The patch of target surface considered here set a mixed chemical problem. Aromatic rings and greasy side chains lay beside lysines and acids, with exposed loops close by. A binder therefore had to bury enough nonpolar surface to hold on, answer the charges around it, and avoid leaving polar groups without partners. The target was a glutathione S-transferase from Saprolegniaceae, a member of a family best known for attaching glutathione to reactive compounds. Every structure described here, and every verdict on binding, was computed; nothing was measured in a laboratory.

Target sequence: MTQPTLKLTYFDASGRAELTRLALFLNDVSFEDERLSYEEFLVLKPTLPFKQLPTLAVDGEVFTQSHGMARYVGALTGLYPTSDPLGAYRVDEILATSDDITGKLLPYFYESDPEKKLAIAKELAAEALPALFAGLEARLVTAASKGPYLLGDKLSLADIELFVMRMNLQSGKMVGLPTTLCDGYPRWQAIADAVAALPKVQAWYVTHP

The binder was a 75-residue minibinder built from three helices.

Starting binder sequence: LSPAEKEEILQEAADDMAFVVALFNHSADEVERIAQLIIDRVRDDLTPEQVAELEKKKDQFVEDVKLRDRVQAQQ

Structure prediction before any mutation:
């Protein structure tokens, strides 16, 4: 079966596309990495199924939903274990937890008043994020007793997502949230470190800093 | 347009401004320019009071970016 023609459309930022980009790149799957400015997005927006990015065109058919496209690409590349239902569930549990963390951050992102925004950040850092991170860490410890990754020696979308989540939290872009917030979760850090150490991940960020 | 439709347009525009700040590391001038573009695209669909609300949110997000830039400059 020939590889599909893939075009991933997002912004020139990590955001919701980075998991899919890394899944493709780490396995040498050819794709068009289309990166729009916000001005270009505003022109395109009315033509999109949900007025949102990312989208993945597969042989010209435009698909949506960032984790759906990541699972599709993961199935193509072996990063999503389609023949191991429990392994797939462990991956999905981590991806869903990432969505929950993003959901907690939304009030912070959408607050326009800088004083209120900092107050929200303080509350998130004190309780809501540590509670989710502790739950995440507990699941990682339970699942990954052997090997460098969630599923042991086999890299999956979950490991890549854990790396991307850490990268975003450490970026310094979220004023009022300490860049050290995820440091106290050793299994998460070990998995993210193992992903960061991959030569192709390092090569990706040399050309996409 | 109905009042509900105008409120939806207002909320979408405000969300777009927040998204620009959250996703990109734009300068305060770039954020202001893009936020004004967002406002101008919807201005004719909104009441003057709703436009003023978006202008206020634009100014607040610009101040947020200035704060972020000051913090990043110290690191």
């Amino acid at each position: 079966m020939t590889q599909p023609t893939l075009k991933l459309t997002y912004f020139d930022a990590s955001g919701r596309a980075e998991l899919t980009r890394l899944a493709l790149f780490l396995n040498d799957v050819s794709f068009e990495d289309e990166r729009l400015s916000y001005e270009e997005f505003l022109v395109l927006k009315p033509t999109l199924p949900f007025k949102q990015l990312p989208t993945l065109a597969v042989d010209g058919e435009v698909f949506t939903q960032s984790h759906g496209m990541a699972r599709y690409v993961g199935a193509l590349t072996g990063l999503y274990p389609t023949s191991d239902p429990l392994g797939a569930y462990r991956v999905d549990e981590i991806l869903a937890t990432s969505d929950d963390i993003t959901g907690k951050l939304l009030p912070y992102f959408y607050e326009s008043d800088p004083e209120k925004k900092l107050a929200i950040a303080k509350e998130l850092a004190a309780e809501a994020l540590p509670a989710l991170f502790a739950g995440l860490e507990a699941r990682l410890v339970t699942a990954a007793s052997k090997g460098p990754y969630l599923l042991g020696d086999k890299l999956s979308l979950a490991d890549i997502e854990l790396f991307v989540m850490r990268m975003n939290l450490q970026s310094g872009k979220m004023v009022g949230l300490p860049t050290t917030l995820c440091d106290g979760y050793p299994r998460w850090q070990a998995i993210a470190d193992a992903v960061a150490a991959l030569p192709k991940v390092q090569a990706w960020y040399v050309t996409h800093p | 347009l109905s009042p509900a439709e105008k409120e939806e347009i207002l909320q979408e525009a405000a969300d777009d401004m927040a998204f620009v700040v959250a996703l990109f590391n734009h300068s305060a001038d770039e954020v202001e320019r893009i936020a004004q573009l967002i406002i101008d695209r919807v201005r004719d669909d909104l009441t003057p009071e709703q436009v003023a609300e978006l202008e206020k949110k634009k100014d607040q997000f610009v101040e947020d970016v200035k704060l972020r830039d000051r913090v990043q400059a110290q690191q």

In the starting model, the binder's helix 1 ran across the middle of the site. Its E12 and D16 formed salt bridges with the target's K45, A18 sat against the ring of Y110, and F19, V20 and L23 covered a nonpolar area around F11 and Y38. Helix 2 lay along the target's E39 and L42. Helix 3 reached toward S112, K117 and V175. Each mutant below is compared with the parent sequence, meaning the best design up to that point.

The first mutant carried R33->S on helix 2. In the parent sequence, the binder's R33 formed a salt bridge with the target's E39. The mutation was predicted to be harmless, with no real change in either direction, and the parent sequence stayed as it was. S33 is short and uncharged, and it made no lasting contact with the target. The salt bridge therefore seemed to contribute little to the prediction, perhaps because charged groups at a surface are already well served by water.

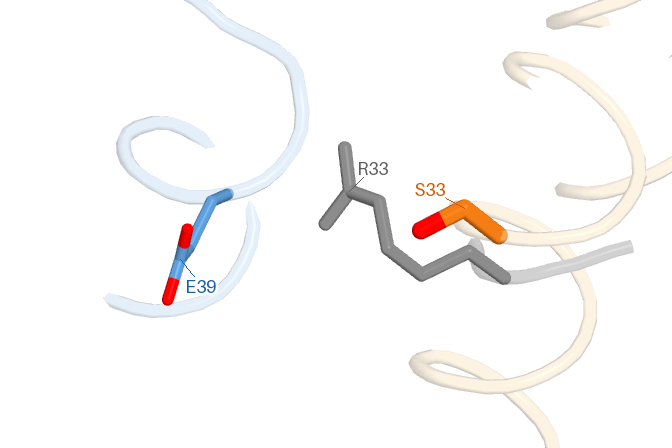
R33->S on the binder, with the old side chain in gray, the new one in orange and the target's E39 in blue. Each close-up shows one of several predicted models, with close polar atoms joined by dashes; some don't hold up in repeat predictions, and the text doesn't count them.

The next mutant had A18->F, in the middle of helix 1. A18 was a small residue resting against the target's Y110. This mutation was predicted to be strongly harmful, and the parent sequence was retained. F18 did gain contact, touching both F109 and Y110, but its neighbors paid for it: F19 lost F11, A22 lost F109 and L23 lost Y10. The likely reason is size, since a large ring in a space that had held a methyl group would tend to push the surrounding side chains out of place.

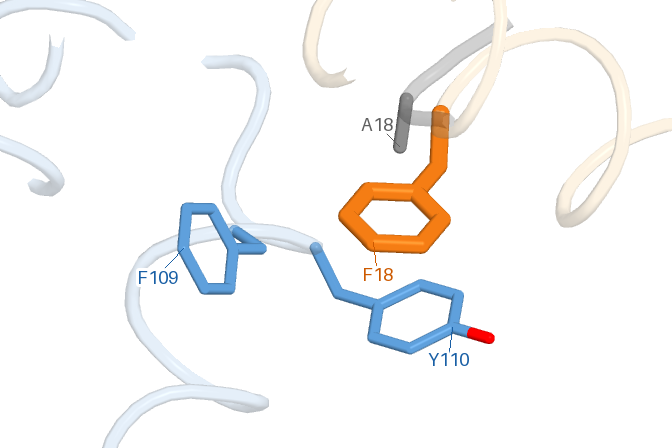
A18->F on the binder, shown with the target's F109 and Y110.

One position along, F19->L replaced an aromatic ring with a smaller, branched nonpolar side chain. F19 had been lying against the target's F11 and Y38. Here the prediction was plainly helpful, and L19 became part of the parent sequence. L19 touched the same two target residues, while L23 lost its contacts with Y10 and A13. The contact list alone would not have forecast a gain. One possible reading is that the less bulky side chain fitted this spot more comfortably.

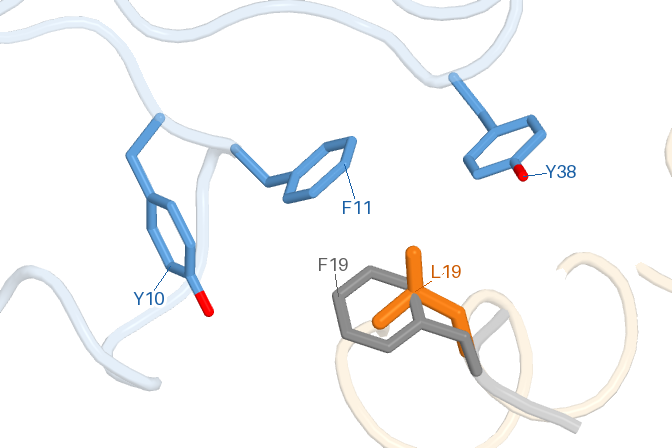
F19->L on the binder, shown with the target's Y10, F11 and Y38.

Two mutations then came together, L19->M on helix 1 and F24->V in the loop that follows it. Both parent residues were in contact with the target's F11 and Y38. The pair was predicted to be harmless, no better and no worse, so neither entered the parent sequence. M19 turned to Y110 instead, and V24 kept only slight contact with F11, D12 and A13. The backbone of D16 gained an H-bond to Y38, while I38 moved off that same tyrosine. Gains and losses may simply have balanced, and the pair cannot show what either mutation did alone.

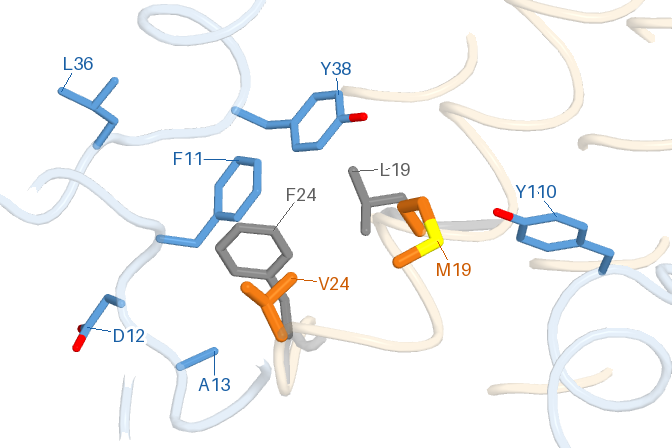
L19->M and F24->V on the binder, shown with the target's F11, D12, A13, L36, Y38 and Y110.

Another double mutant combined F24->L with Q72->N, near the end of helix 3. F24 again covered F11 and Y38, while Q72 only grazed the target's G172 and K173. Once more the change was predicted to be harmless, and the parent sequence did not move. L24 took over both of the phenylalanine's contacts, and the side chain of N72 formed an H-bond to the backbone of G172. Leucine is also nonpolar, which may be why it could stand in for the ring; the new H-bond brought no visible benefit.

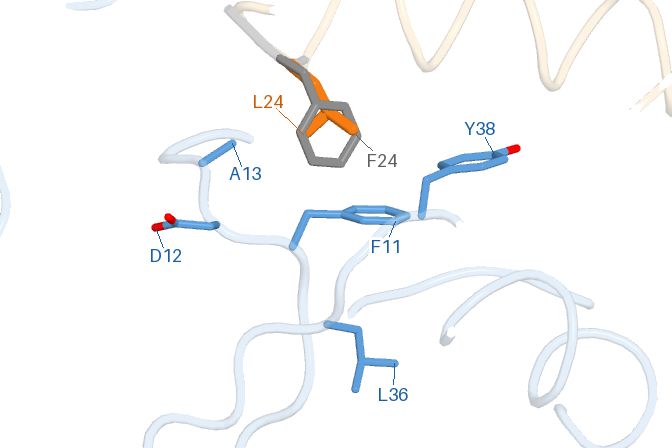
F24->L on the binder, shown with the target's F11, D12, A13, L36 and Y38.

L19->Q put a polar amide where the parent sequence had a nonpolar side chain against F11 and Y38. The mutation was predicted to be helpful, again by a plain margin, and Q19 joined the parent sequence. Q19 stayed against Y38 and added an H-bond to it, though it gave up F11. The backbone of L23 also gained an H-bond to K173, and I38 lost its contact with Y38. A tyrosine has a polar hydroxyl as well as a ring, so a side chain that can both touch it and hydrogen-bond to it is a reasonable match.

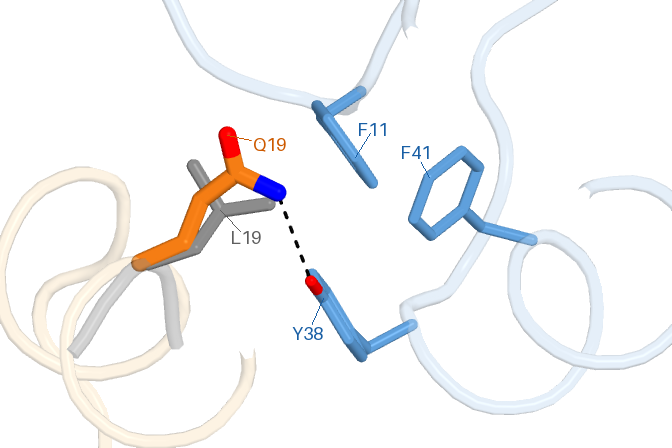
L19->Q on the binder, shown with the target's F11, Y38 and F41.

The following mutant paired E12->G on helix 1 with R68->M on helix 3. E12 lay against the target's K45 and formed salt bridges with both K45 and K51; R68 rested on K173 and V175. Together they were predicted to be harmful, and the parent sequence was left alone. G12 has no side chain and reached nothing, whereas M68 held on to both of the arginine's contacts. Elsewhere, L23 and Q72 lost H-bonds and D64 lost some of its contact with K117. The loss of a negative charge facing two lysines is a plausible cause, but the two mutations were never separated.

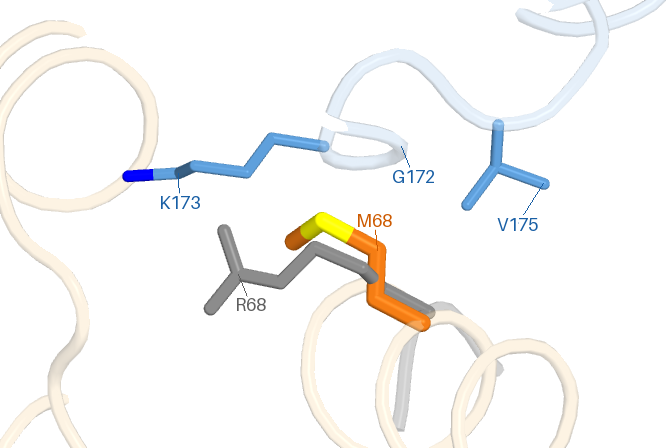
R68->M on the binder, shown with the target's G172, K173 and V175.

Q72->L exchanged an amide for a nonpolar side chain at the end of helix 3. In the parent sequence, the side chain of Q72 formed an H-bond to the backbone of the target's G172. The prediction was harmless, and Q72 remained. L72 leaned on G172 without the H-bond, and the backbone of L23 lost its H-bond to K173. Nonpolar contact may have made up for the missing polar one at this edge of the site.

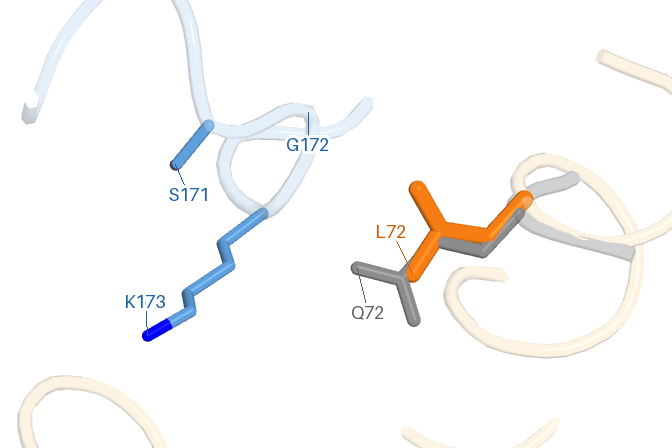
Q72->L on the binder, shown with the target's S171, G172 and K173.

Next came A4->E, near the start of helix 1, together with F24->G in the loop. A4 had no lasting contact with the target, and F24 still covered F11 and Y38. This pair was predicted to be helpful, by a plain margin, and both mutations entered the parent sequence. E4 touched nothing on the target, and G24 did little more than brush K173. Around them, Q19 regained F11 and L23 reached A13 and Y38, while Q72 lost its H-bond to G172. Those neighbors may have filled the space the ring left behind, but the contacts cannot say how much of the gain belonged to either mutation.

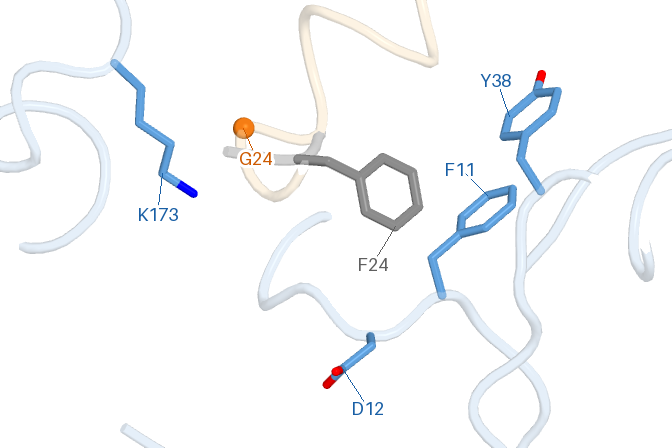
F24->G on the binder, shown with the target's F11, D12, Y38 and K173.

T47->D added a negative charge in the loop between helices 2 and 3, where T47 made no lasting contact with the target. It was predicted to be harmless, and the parent sequence was unchanged. D47 made no contact either, so an indifferent result is what its distance from the interface would suggest.

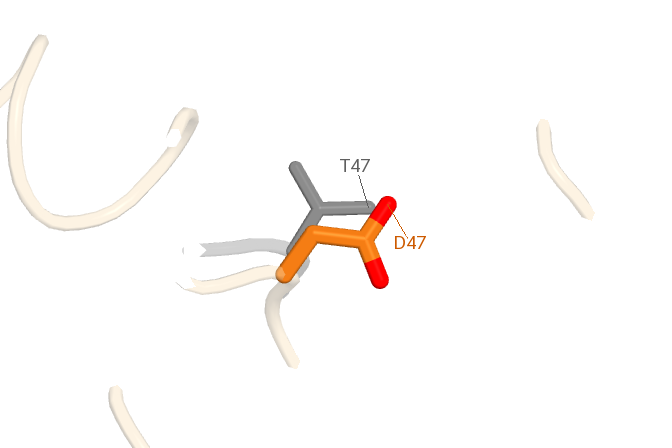
T47->D on the binder, at a position with no target residue close enough to be drawn.

On helix 2, R41->L removed a positive charge. R41 had lain against the target's L42, and its side chain formed an H-bond to that residue's backbone. The outcome was again predicted to be harmless, and R41 stayed in the parent sequence. L41 kept only a trace of contact with L42, but the nearby I38 moved onto it. That substitution of one nonpolar contact for another may explain why so little changed.

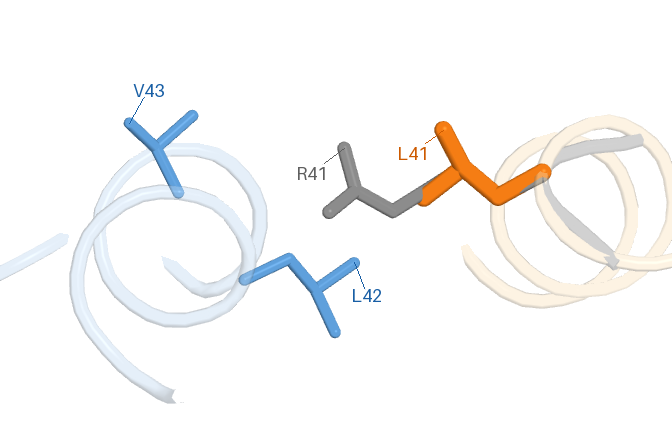
R41->L on the binder, shown with the target's L42 and V43.

L37->Q made the opposite kind of exchange on the same helix, polar for nonpolar. L37 was in contact with the target's E39 and L42. This mutant too was predicted to be harmless, and it did not displace the parent sequence. Q37 kept E39 but let go of L42, which I38 then covered, and R41 lost its H-bond to the L42 backbone. As before, I38 may have cushioned the loss.

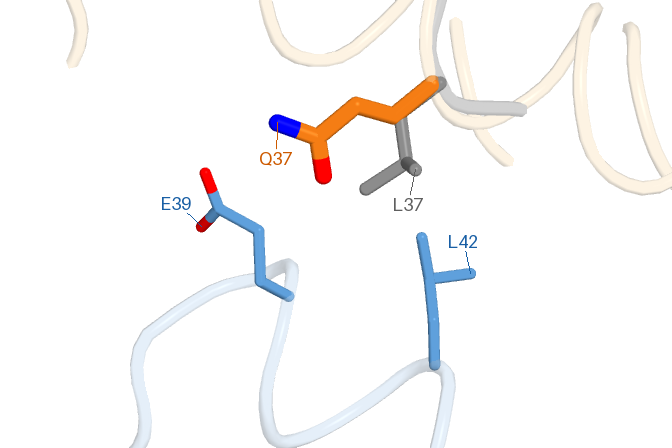
L37->Q on the binder, shown with the target's E39 and L42.

R33->K returned to the residue that formed a salt bridge with E39, this time preserving its positive charge. It was predicted to be harmless, and R33 remained. K33 made no lasting contact, so the salt bridge was lost despite the matching charge. Since serine had fared no differently, this contact again looked dispensable.

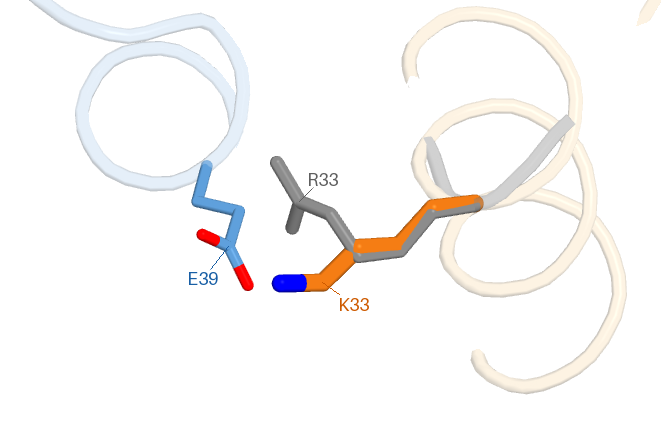
R33->K on the binder, shown with the target's E39.

A further double mutant joined A18->V to L23->N, both on helix 1. A18 sat against Y110, and L23 covered F11, A13 and Y38. The pair was predicted to be harmful, and the parent sequence was kept. V18 touched F109 as well as Y110, but N23 held only A13, and Q19 lost its H-bond to Y38. New H-bonds from D15 to Y110 and from N25 to K173 did not make up the difference. Extra bulk at 18 and a polar group in a nonpolar spot at 23 are both reasonable suspects, and the pair cannot tell them apart.

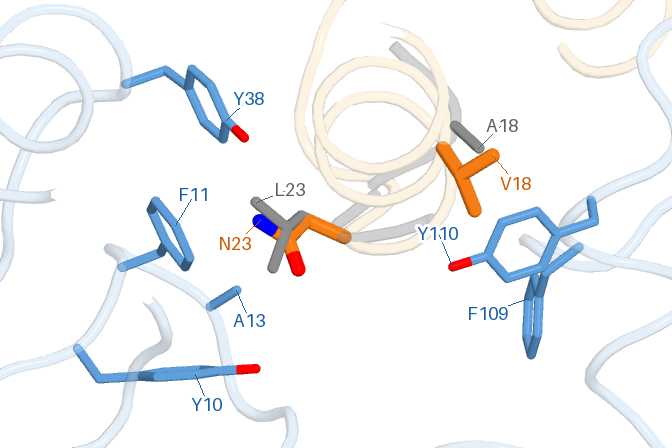
A18->V and L23->N on the binder, shown with the target's Y10, F11, A13, Y38, F109 and Y110.

In the last mutant, D64->S removed a negative charge from helix 3, where D64 formed a salt bridge with the target's K117. It was predicted to be harmless, leaving the parent sequence in place. S64 only skimmed its surroundings, while E63 moved against P114 and Q72 regained its H-bond to the G172 backbone. These small gains may have offset the lost charge pair.

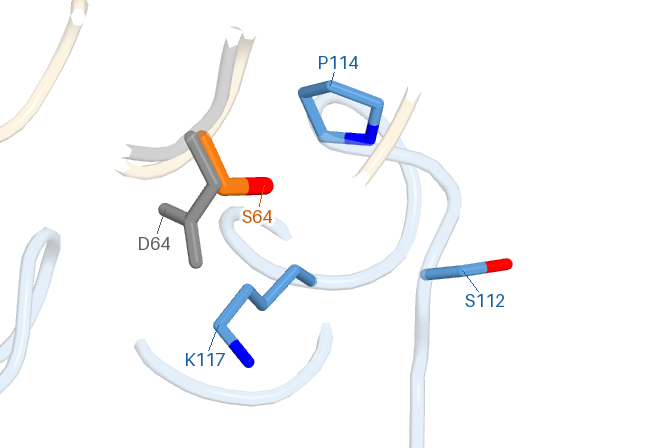
D64->S on the binder, shown with the target's S112, P114 and K117.

The best design overall was therefore the one carrying A4->E, F19->Q and F24->G, predicted to be far better than the start.

Final binder sequence: LSPEEKEEILQEAADDMAQVVALGNHSADEVERIAQLIIDRVRDDLTPEQVAELEKKKDQFVEDVKLRDRVQAQQ

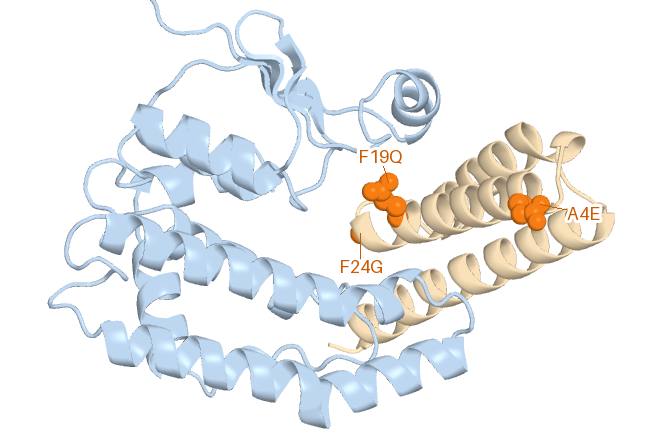
The whole final complex, with the target in pale blue, the binder in pale orange and the side chains that differ from the start as orange spheres.

Taken together, the predictions favored a binder whose first helix fits closely and whose outer contacts are less critical. Position 18, against Y110, called for a small side chain: phenylalanine there was strongly harmful alone, and valine appeared in a harmful pair. Position 19 favored glutamine, which could touch Y38 and hydrogen-bond to it, over leucine, and leucine over phenylalanine. Position 12 probably wants an acid facing K45 and K51, and position 23 probably wants a nonpolar side chain near F11 and Y38, although each was tested only alongside another mutation. The loop at 24 did not need its aromatic ring, since valine, leucine and glycine all appeared in mutants that were harmless or better; glycine's own share of the gain is unknown. At 33, 37, 41, 64 and 72, single mutations that cost a salt bridge, an H-bond or a nonpolar contact were all harmless, so those positions offered room for change. The things to avoid were added bulk beside Y110 and, more tentatively, the loss of negative charge near the lysines or a polar side chain at 23.